Nanobody variants against an EVE domain-containing protein

The target was an EVE domain-containing protein: MPYLLKTEPDVYSIDDLERDRETIWDGVGNPQAVGYLARMPIGEMLVIYHTSGEKRATGLAKCVAVNAENPKVPEVRIRFVKKLKTPRTLAGMKEMKLFAESPLVRQGRLGVVPLTAAQYEWIAGQ

The starting nanobody, numbered sequentially along its chain, was: QVQLVETGGGLVQPGGSLRLSCTASGFTSNTKIMNWVRQAPGKGLEWLSGIKVIDDTPYYADSVKGRFTISRDNAKNTLYLQMNSLQPDDTAVYFCARGMFIGGVVEFAYWGQGTQVTVSS

A model of the two together, with the target as the first chain:
Amino acid sequence: MPYLLKTEPDVYSIDDLERDRETIWDGVGNPQAVGYLARMPIGEMLVIYHTSGEKRATGLAKCVAVNAENPKVPEVRIRFVKKLKTPRTLAGMKEMKLFAESPLVRQGRLGVVPLTAAQYEWIAGQ
Amino acid sequence: QVQLVETGGGLVQPGGSLRLSCTASGFTSNTKIMNWVRQAPGKGLEWLSGIKVIDDTPYYADSVKGRFTISRDNAKNTLYLQMNSLQPDDTAVYFCARGMFIGGVVEFAYWGQGTQVTVSS
Repeated sequence: MPYLLKTEPDVYSIDDLERDRETIWDGVGNPQAVGYLARMPIGEMLVIYHTSGEKRATGLAKCVAVNAENPKVPEVRIRFVKKLKTPRTLAGMKEMKLFAESPLVRQGRLGVVPLTAAQYEWIAGQ
Repeated sequence: QVQLVETGGGLVQPGGSLRLSCTASGFTSNTKIMNWVRQAPGKGLEWLSGIKVIDDTPYYADSVKGRFTISRDNAKNTLYLQMNSLQPDDTAVYFCARGMFIGGVVEFAYWGQGTQVTVSS
């Protein structure tokens, strides 16, 4: 099950991830989001989403390691895959039936969002 | 093992100043931003300020802009908050925290125990 990871672009953007190649995705405190990180499969595909004034999916990453020795503070290592040539806006996704039930549209405070395969393919395809 | 310890709280009169410190240990090189957050009596958490570790770029909530200054000393692994022109409604427990914030929503994995600041005549 792919995931969308929210980040403040002024703090850590898709360009920062591209520069670093890999980073540990940490600092998440919400128990629901923590649960998703702690159980994330290695090799899982990820969407990087810029919050605040951008509100758009901007790139792809892959889960390459998970340290959940303390499952309340999981550390997920992600690797840059690519920047999206056509970023996918929240406004655009709100207009689509494909995303109608997504926490991305319905619950803006969740920072790790599960995606269906169809949702992921639509974001990543193009 | 990550540990954050705040110091520098106390009792101060309205219009006064305090400087809070937060000593960090056990962090990896992956830290991106350090933050100050407060909780006033009977209220939720309020993000106040952050500083980007790579270049020390500061960020402030509108409620404290112009009165509070975030800084850090990389050699001492210490984060600071200089608080000026304190008023009674600045009374709170002040926390340092590590992680990302999302659209002003307070969401951090690592917290200190907090230091009490009381502004009262």

All structures and binding outcomes here were predicted by computation, and none came from an assay.

The first variant, Lys32Ile + Lys52Phe, had much weaker predicted binding than the starting design, which remained the incumbent. In CDR1, Lys32 had rested against target Tyr12 and hydrogen-bonded to target Thr23 and the Ile24 backbone. In CDR2, Lys52 had bonded to the backbone of target Asp10 and lain against Val11. The variant had no reliable pose, but neither new side chain could donate a hydrogen bond, a likely reason for the loss.

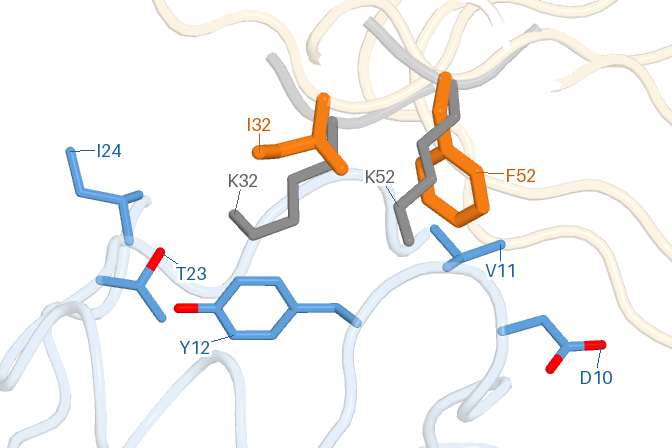
Lys32Ile + Lys52Phe laid onto the incumbent's pose, with old side chains gray, new ones orange, and target Asp10, Val11, Tyr12, Thr23 and Ile24 blue. Each close-up shows one of several predicted models, with close polar atoms joined by dashes; the text follows the consensus of the predictions, so the two can differ.

Lys52Leu + Tyr110Lys was strongly disfavored by the calculation. Leucine removed the amine that had reached target Asp10, while lysine put a charge in CDR3 where a ring had covered target Val73. Either mismatch could have been responsible, and no dependable model emerged to separate them.

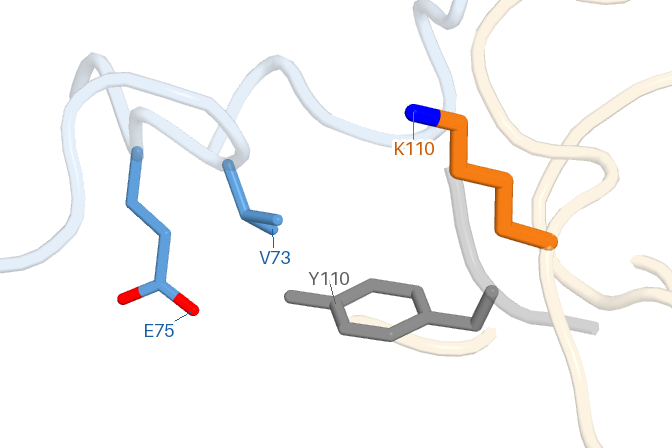
Tyr110Lys overlaid on the incumbent's pose near target Val73 and Glu75.

Gly99Ala + Ala109Asp, both in CDR3, was predicted to destabilize the complex greatly. Gly99 had grazed target Gly27, and Ala109 had sat against that same glycine, joined to it by a hydrogen bond between backbones. The new contacts were uncertain, but such a close approach may have left little room for an added methyl or a carboxylate that needed water.

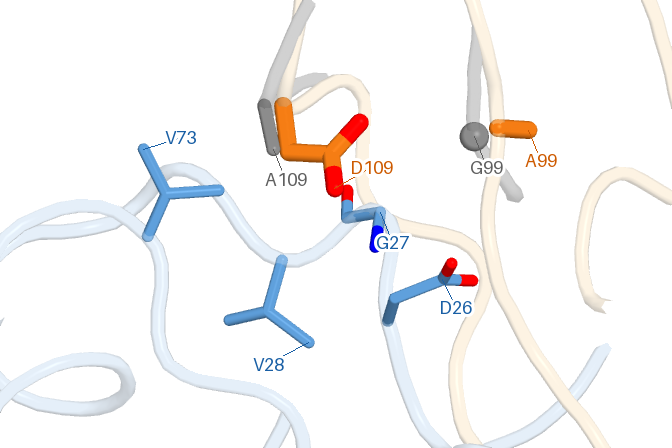
Gly99Ala + Ala109Asp on the incumbent's pose, with target Asp26, Gly27, Val28 and Val73.

Lys32Ile + Ala109Ile was expected to be a far weaker binder. It gave up the lysine's hydrogen bonds to target Thr23 and Ile24 and introduced a branched side chain at the position facing target Gly27. It could not be placed with confidence, and neither edit was tested alone.

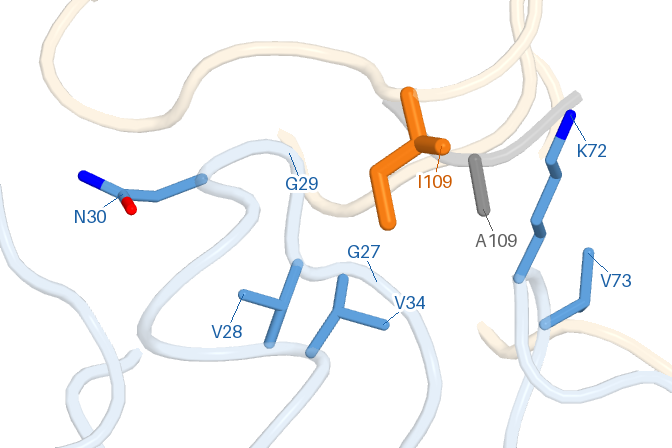
Ala109Ile with target Gly27, Val28, Gly29 and Val73.

With Gly99Tyr, predicted binding was much weaker. Glycine had made only a glancing contact with target Gly27, so its value probably lay in its small size or in the backbone shapes it allowed CDR3. The tyrosine variant had no settled pose to confirm either idea.

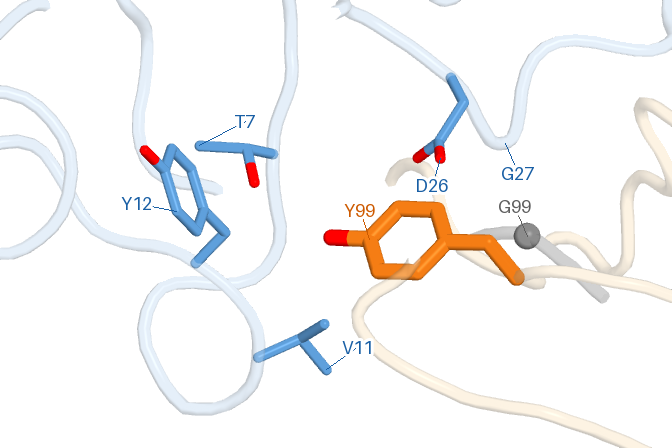
Gly99Tyr with target Thr7, Val11, Tyr12, Asp26 and Gly27.

The calculation heavily disfavored Asp56Gly. This CDR2 aspartate had no consistent contact with the target, and the variant's placement was uncertain, so contacts did not explain the result. A flexible glycine might have loosened the loop carrying Lys52.

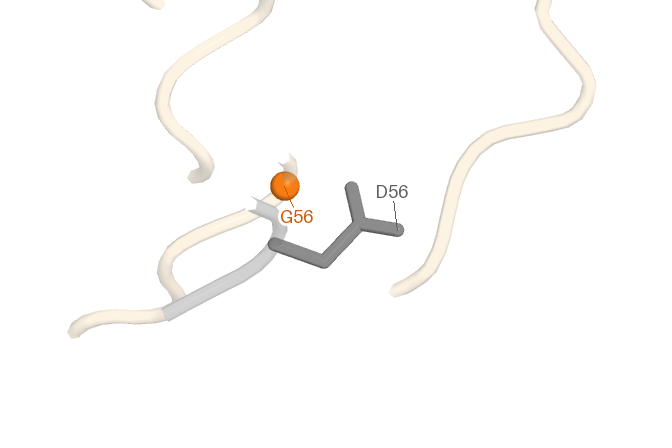
Asp56Gly, with no target residue near enough to draw.

Gly103Arg + Phe108Arg was predicted to be strongly destabilizing. Both CDR3 residues had only brushed the target, Gly103 at Glu8, Thr51 and Ser52, and Phe108 along Gly27 to Gly29. Although an arginine could in principle have paired with target Glu8, no convincing arrangement appeared. Two long, charged side chains may have been more than the loop could accommodate.

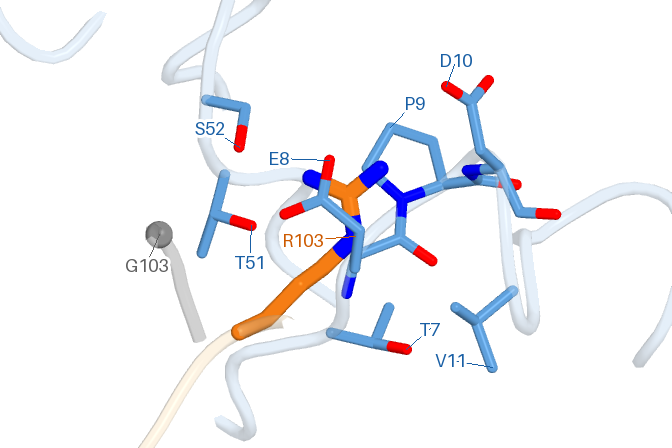
Gly103Arg laid onto the incumbent's pose near target Glu8, Asp10, Thr51 and Ser52.

Met100Asp made predicted binding far weaker. The CDR3 methionine had lightly touched target Thr7, Tyr12, Trp25 and Gly27. Where aspartate would sit was unresolved, but a short, charged group was plausibly a poor substitute for a flexible, nonpolar one on this partly aromatic surface.

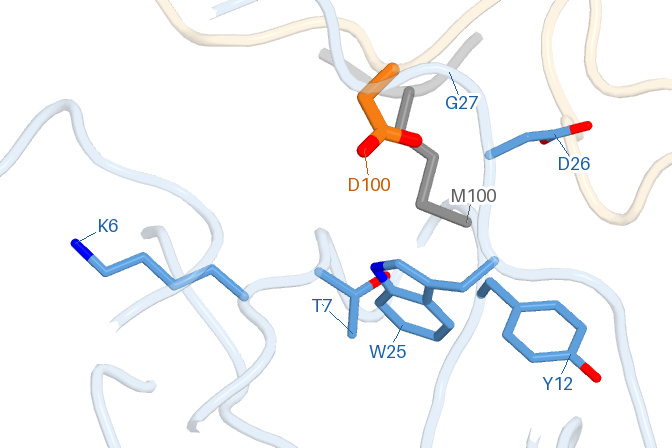
Met100Asp with target Thr7, Tyr12, Trp25 and Gly27.

Asn30Val, in the nanobody's CDR1, was expected to give a much weaker binder. The asparagine had hydrogen-bonded to target Thr23 and the Ile24 backbone while also leaning on Ile24. Valine offered a nonpolar surface but no polar side-chain atoms, and it yielded no trustworthy pose. That suggested nonpolar contact alone was insufficient here.

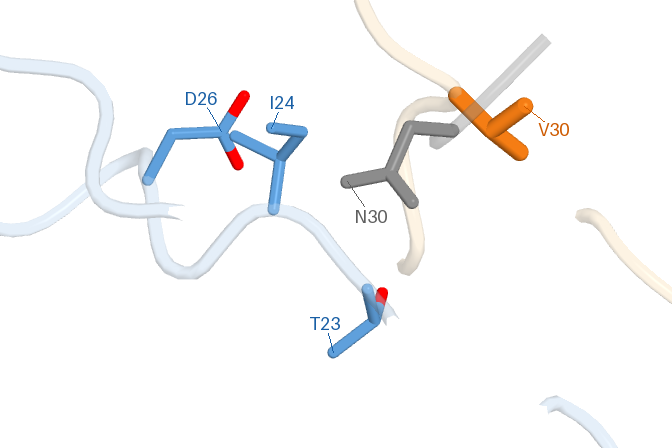
Asn30Val with target Thr23, Ile24 and Asp26.

Asn30Phe + Met100Ser was disfavored by a wide margin in the calculation. Phenylalanine removed the amide that had bonded to target Thr23 and Ile24, and serine shortened the side chain that had reached toward target Thr7 and Tyr12. Both could have contributed, though the resulting geometry was unclear.

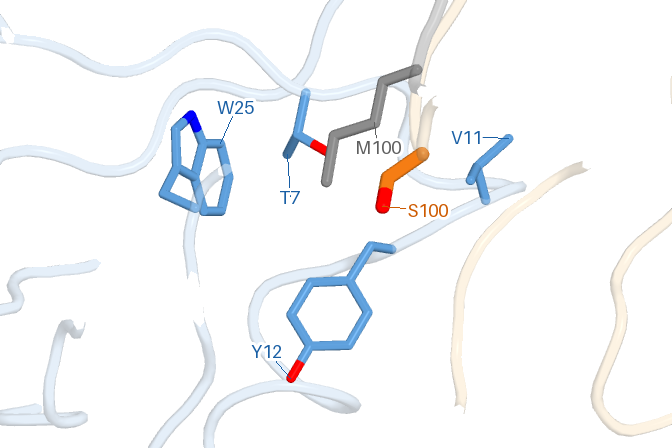
Met100Ser overlaid on the incumbent's pose with target Thr7, Val11, Tyr12 and Trp25.

For Ile102Leu + Tyr110Met, predicted binding was much weaker. In CDR3, Ile102 had pressed against target Lys6, and Tyr110 against target Val73. Both replacements were hydrophobic, yet no reliable complex was modelled, so side-chain shape probably mattered at one or both positions.

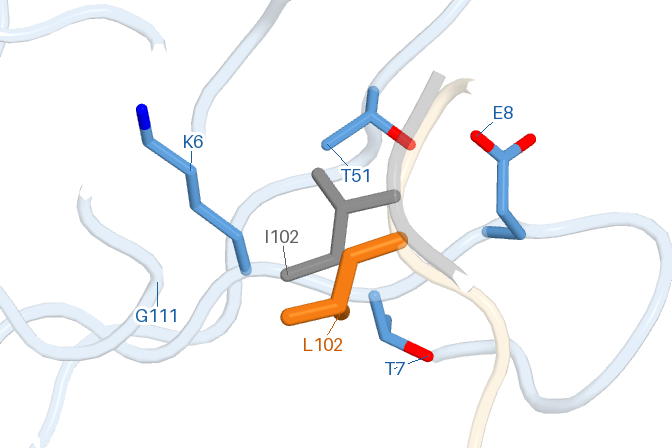
Ile102Leu with target Lys6, Thr7, Glu8, Thr51 and Gly111.

Ala109Tyr was predicted to destabilize the complex, though less severely than the preceding variants. Alanine's methyl had fitted against target Gly27 while the two backbones bonded. The tyrosine could not be located with confidence, but a bulky ring may have hindered that approach.

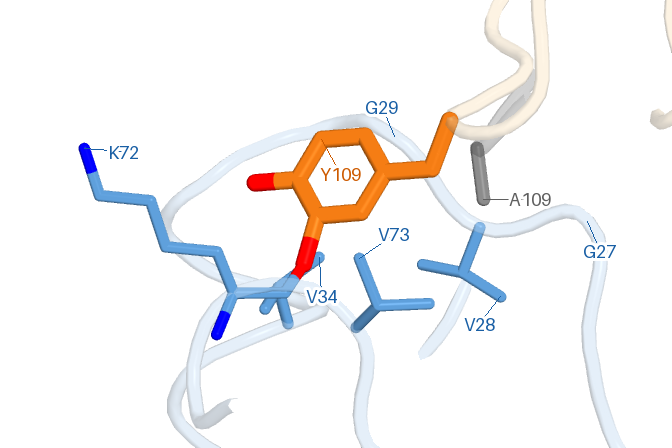
Ala109Tyr with target Gly27, Val28, Gly29 and Val73.

Asn30Ser + Ile102Phe was expected to be a weaker binder, leaving the starting design as the incumbent. Serine kept a polar group but had less reach toward target Thr23 and Ile24, and phenylalanine replaced the branched side chain beside target Lys6 with a flat ring. The loss was smaller than with Asn30Val, perhaps because serine could still hydrogen-bond, but the second edit and an uncertain pose left that open.

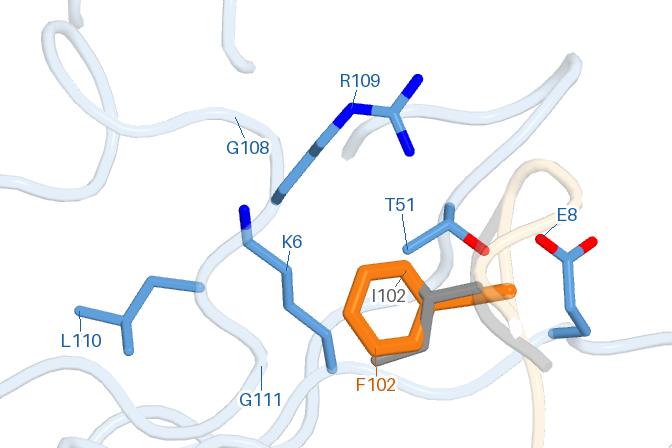
Ile102Phe with target Lys6, Glu8, Thr51 and Arg109.

Phe101Leu + Val105Ile had much stronger predicted binding and became the incumbent, so both CDR3 edits were carried forward. Leu101 skimmed target Glu8 as phenylalanine had, and Ile105 lay against target Arg109 as valine had. The gains appeared nearby: the nanobody's Met100 now packed against target Thr7 and Glu8, and its Glu107 formed a hydrogen bond with target Gly29, backbone to backbone. A smaller residue at 101, or a little more nonpolar surface against the arginine's long side chain, may have helped the whole loop settle. Neither edit could be credited alone.

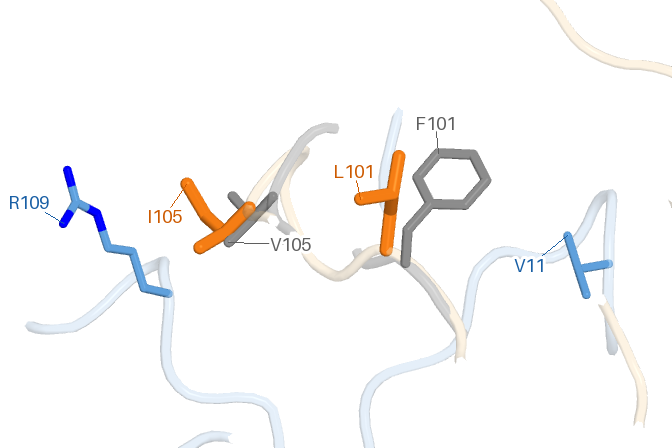
Phe101Leu + Val105Ile with target Val11 and Arg109.

Asn30Thr + Tyr59His was strongly disfavored by the calculation relative to this new incumbent. There, the nanobody's Asn30 had rested on target Ile24, and Tyr59 in CDR2 had only grazed target Asp10 and Val11. Both replacements were polar but shorter, so lost reach was a possible cause. These modest contacts did not account for so large a drop, and the variant had no dependable pose.

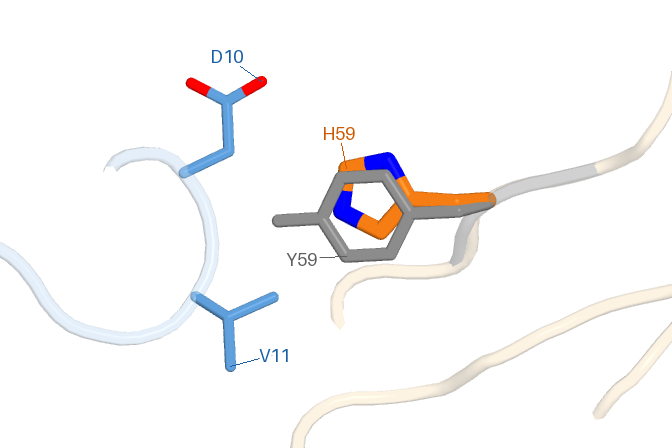
Tyr59His laid onto the incumbent's pose near target Asp10 and Val11.

Ile54Lys was predicted to stabilize the complex, and the variant became the incumbent. The CDR2 isoleucine had made slight contact with target Arg19, and lysine placed a positive charge close to that same arginine. Like charges would ordinarily repel, so this contact did not explain the gain. Lysine may have suited a watery edge of the interface better, or felt some attraction to target Asp20, although no salt bridge was seen there.

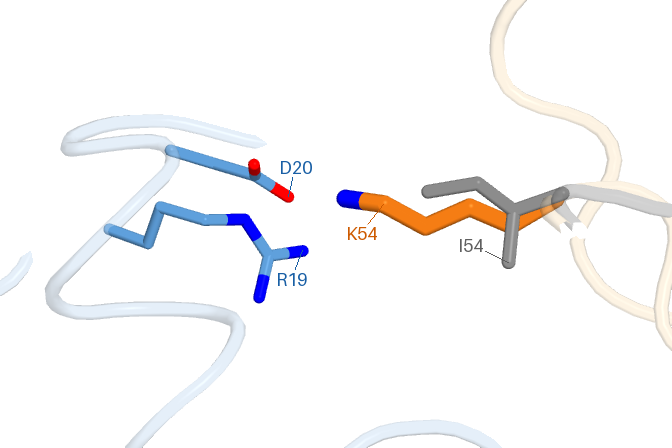
Ile54Lys with target Arg19 and Asp20.

Met100Arg was expected to be a much weaker binder than the Lys54 incumbent, in which methionine nestled against target Thr7, Glu8 and Val11. Arginine had ample length and a charge complementary to Glu8, yet could not be placed reliably. Its broad, strongly hydrated tip probably suited this site poorly, in keeping with the earlier loss from charged aspartate.

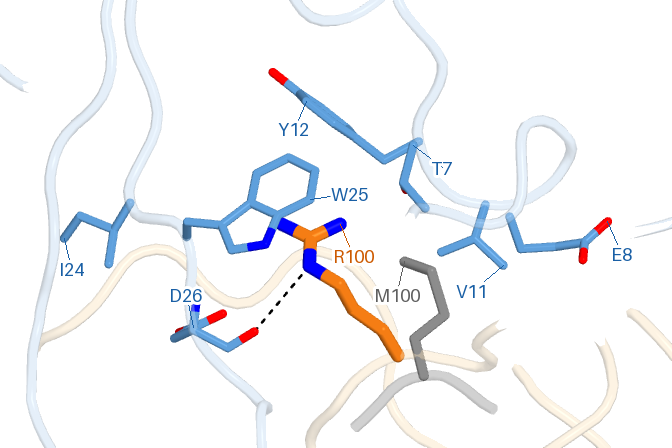
Met100Arg with target Thr7, Glu8, Val11 and Tyr12.

Met100Ser, this time alone, was predicted to destabilize the complex greatly, and the incumbent was retained. In place of methionine's packing against target Thr7, Glu8 and Val11, serine made only faint contact with Val11 and Gly27. The nanobody's Tyr110 also lost its contact with target Gly27. Taken with aspartate and arginine, this suggested that position 100 needed both length and nonpolar character, and that it helped seat other parts of CDR3.

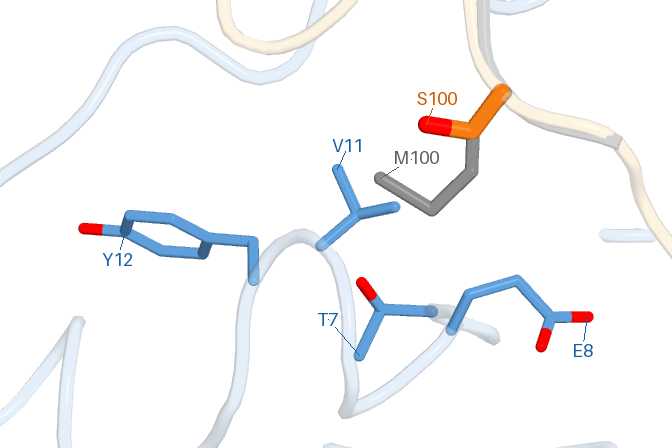
Met100Ser with target Thr7, Glu8, Val11 and Tyr12.

The best design overall carried Ile54Lys + Phe101Leu + Val105Ile. Its predicted binding was much stronger than that of the start, and its interface was modelled with moderate confidence.

Its sequence was: QVQLVETGGGLVQPGGSLRLSCTASGFTSNTKIMNWVRQAPGKGLEWLSGIKVKDDTPYYADSVKGRFTISRDNAKNTLYLQMNSLQPDDTAVYFCARGMLIGGIVEFAYWGQGTQVTVSS

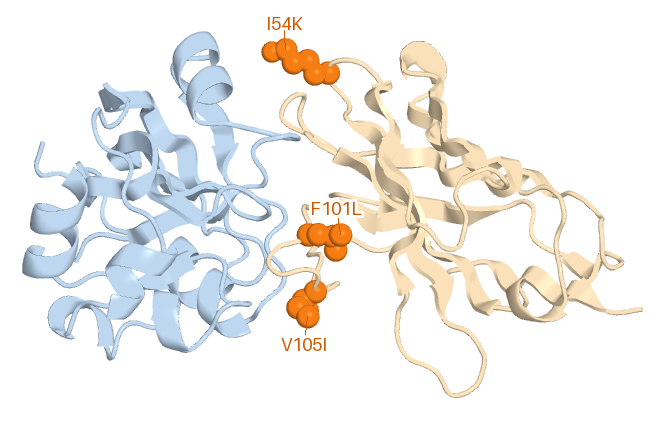
The final complex, with the target pale blue, the nanobody pale orange, and the Ile54Lys, Phe101Leu and Val105Ile side chains as orange spheres.

Against this target, the predictions favored a closely fitted CDR3 with nonpolar side chains of particular shapes: Met100 against target Thr7, Glu8 and Val11, Ile102 against target Lys6 and Thr7, Ile105 against target Arg109, and aromatic Tyr110 against target Gly27 and Val73. Leu101 and Ile105 were favored as a pair. Small residues were preferred at 99 and 109, where the loop approached target Gly27. Polar contacts completed this part of the final model, with the backbones of Ala109 and Glu107 bonded to target Gly27 and Gly29, respectively. Salt bridges joined Arg98 to target Asp26 and Glu107 to target Arg109, although no edit tested them.

In CDR1 and CDR2, the predictions favored keeping side chains able to hydrogen-bond: Asn30 and Lys32 toward target Thr23 and the Ile24 backbone, and Lys52 and Tyr59 toward the backbone of target Asp10. Of these, only Asn30 was tested alone. Lysine was preferred to isoleucine at 54, and aspartate to glycine at 56, for reasons the contacts left open. The calculations argued against making the hydrogen-bonding residues hydrophobic, adding bulk at 99 or 109, and putting a short or charged side chain at 100.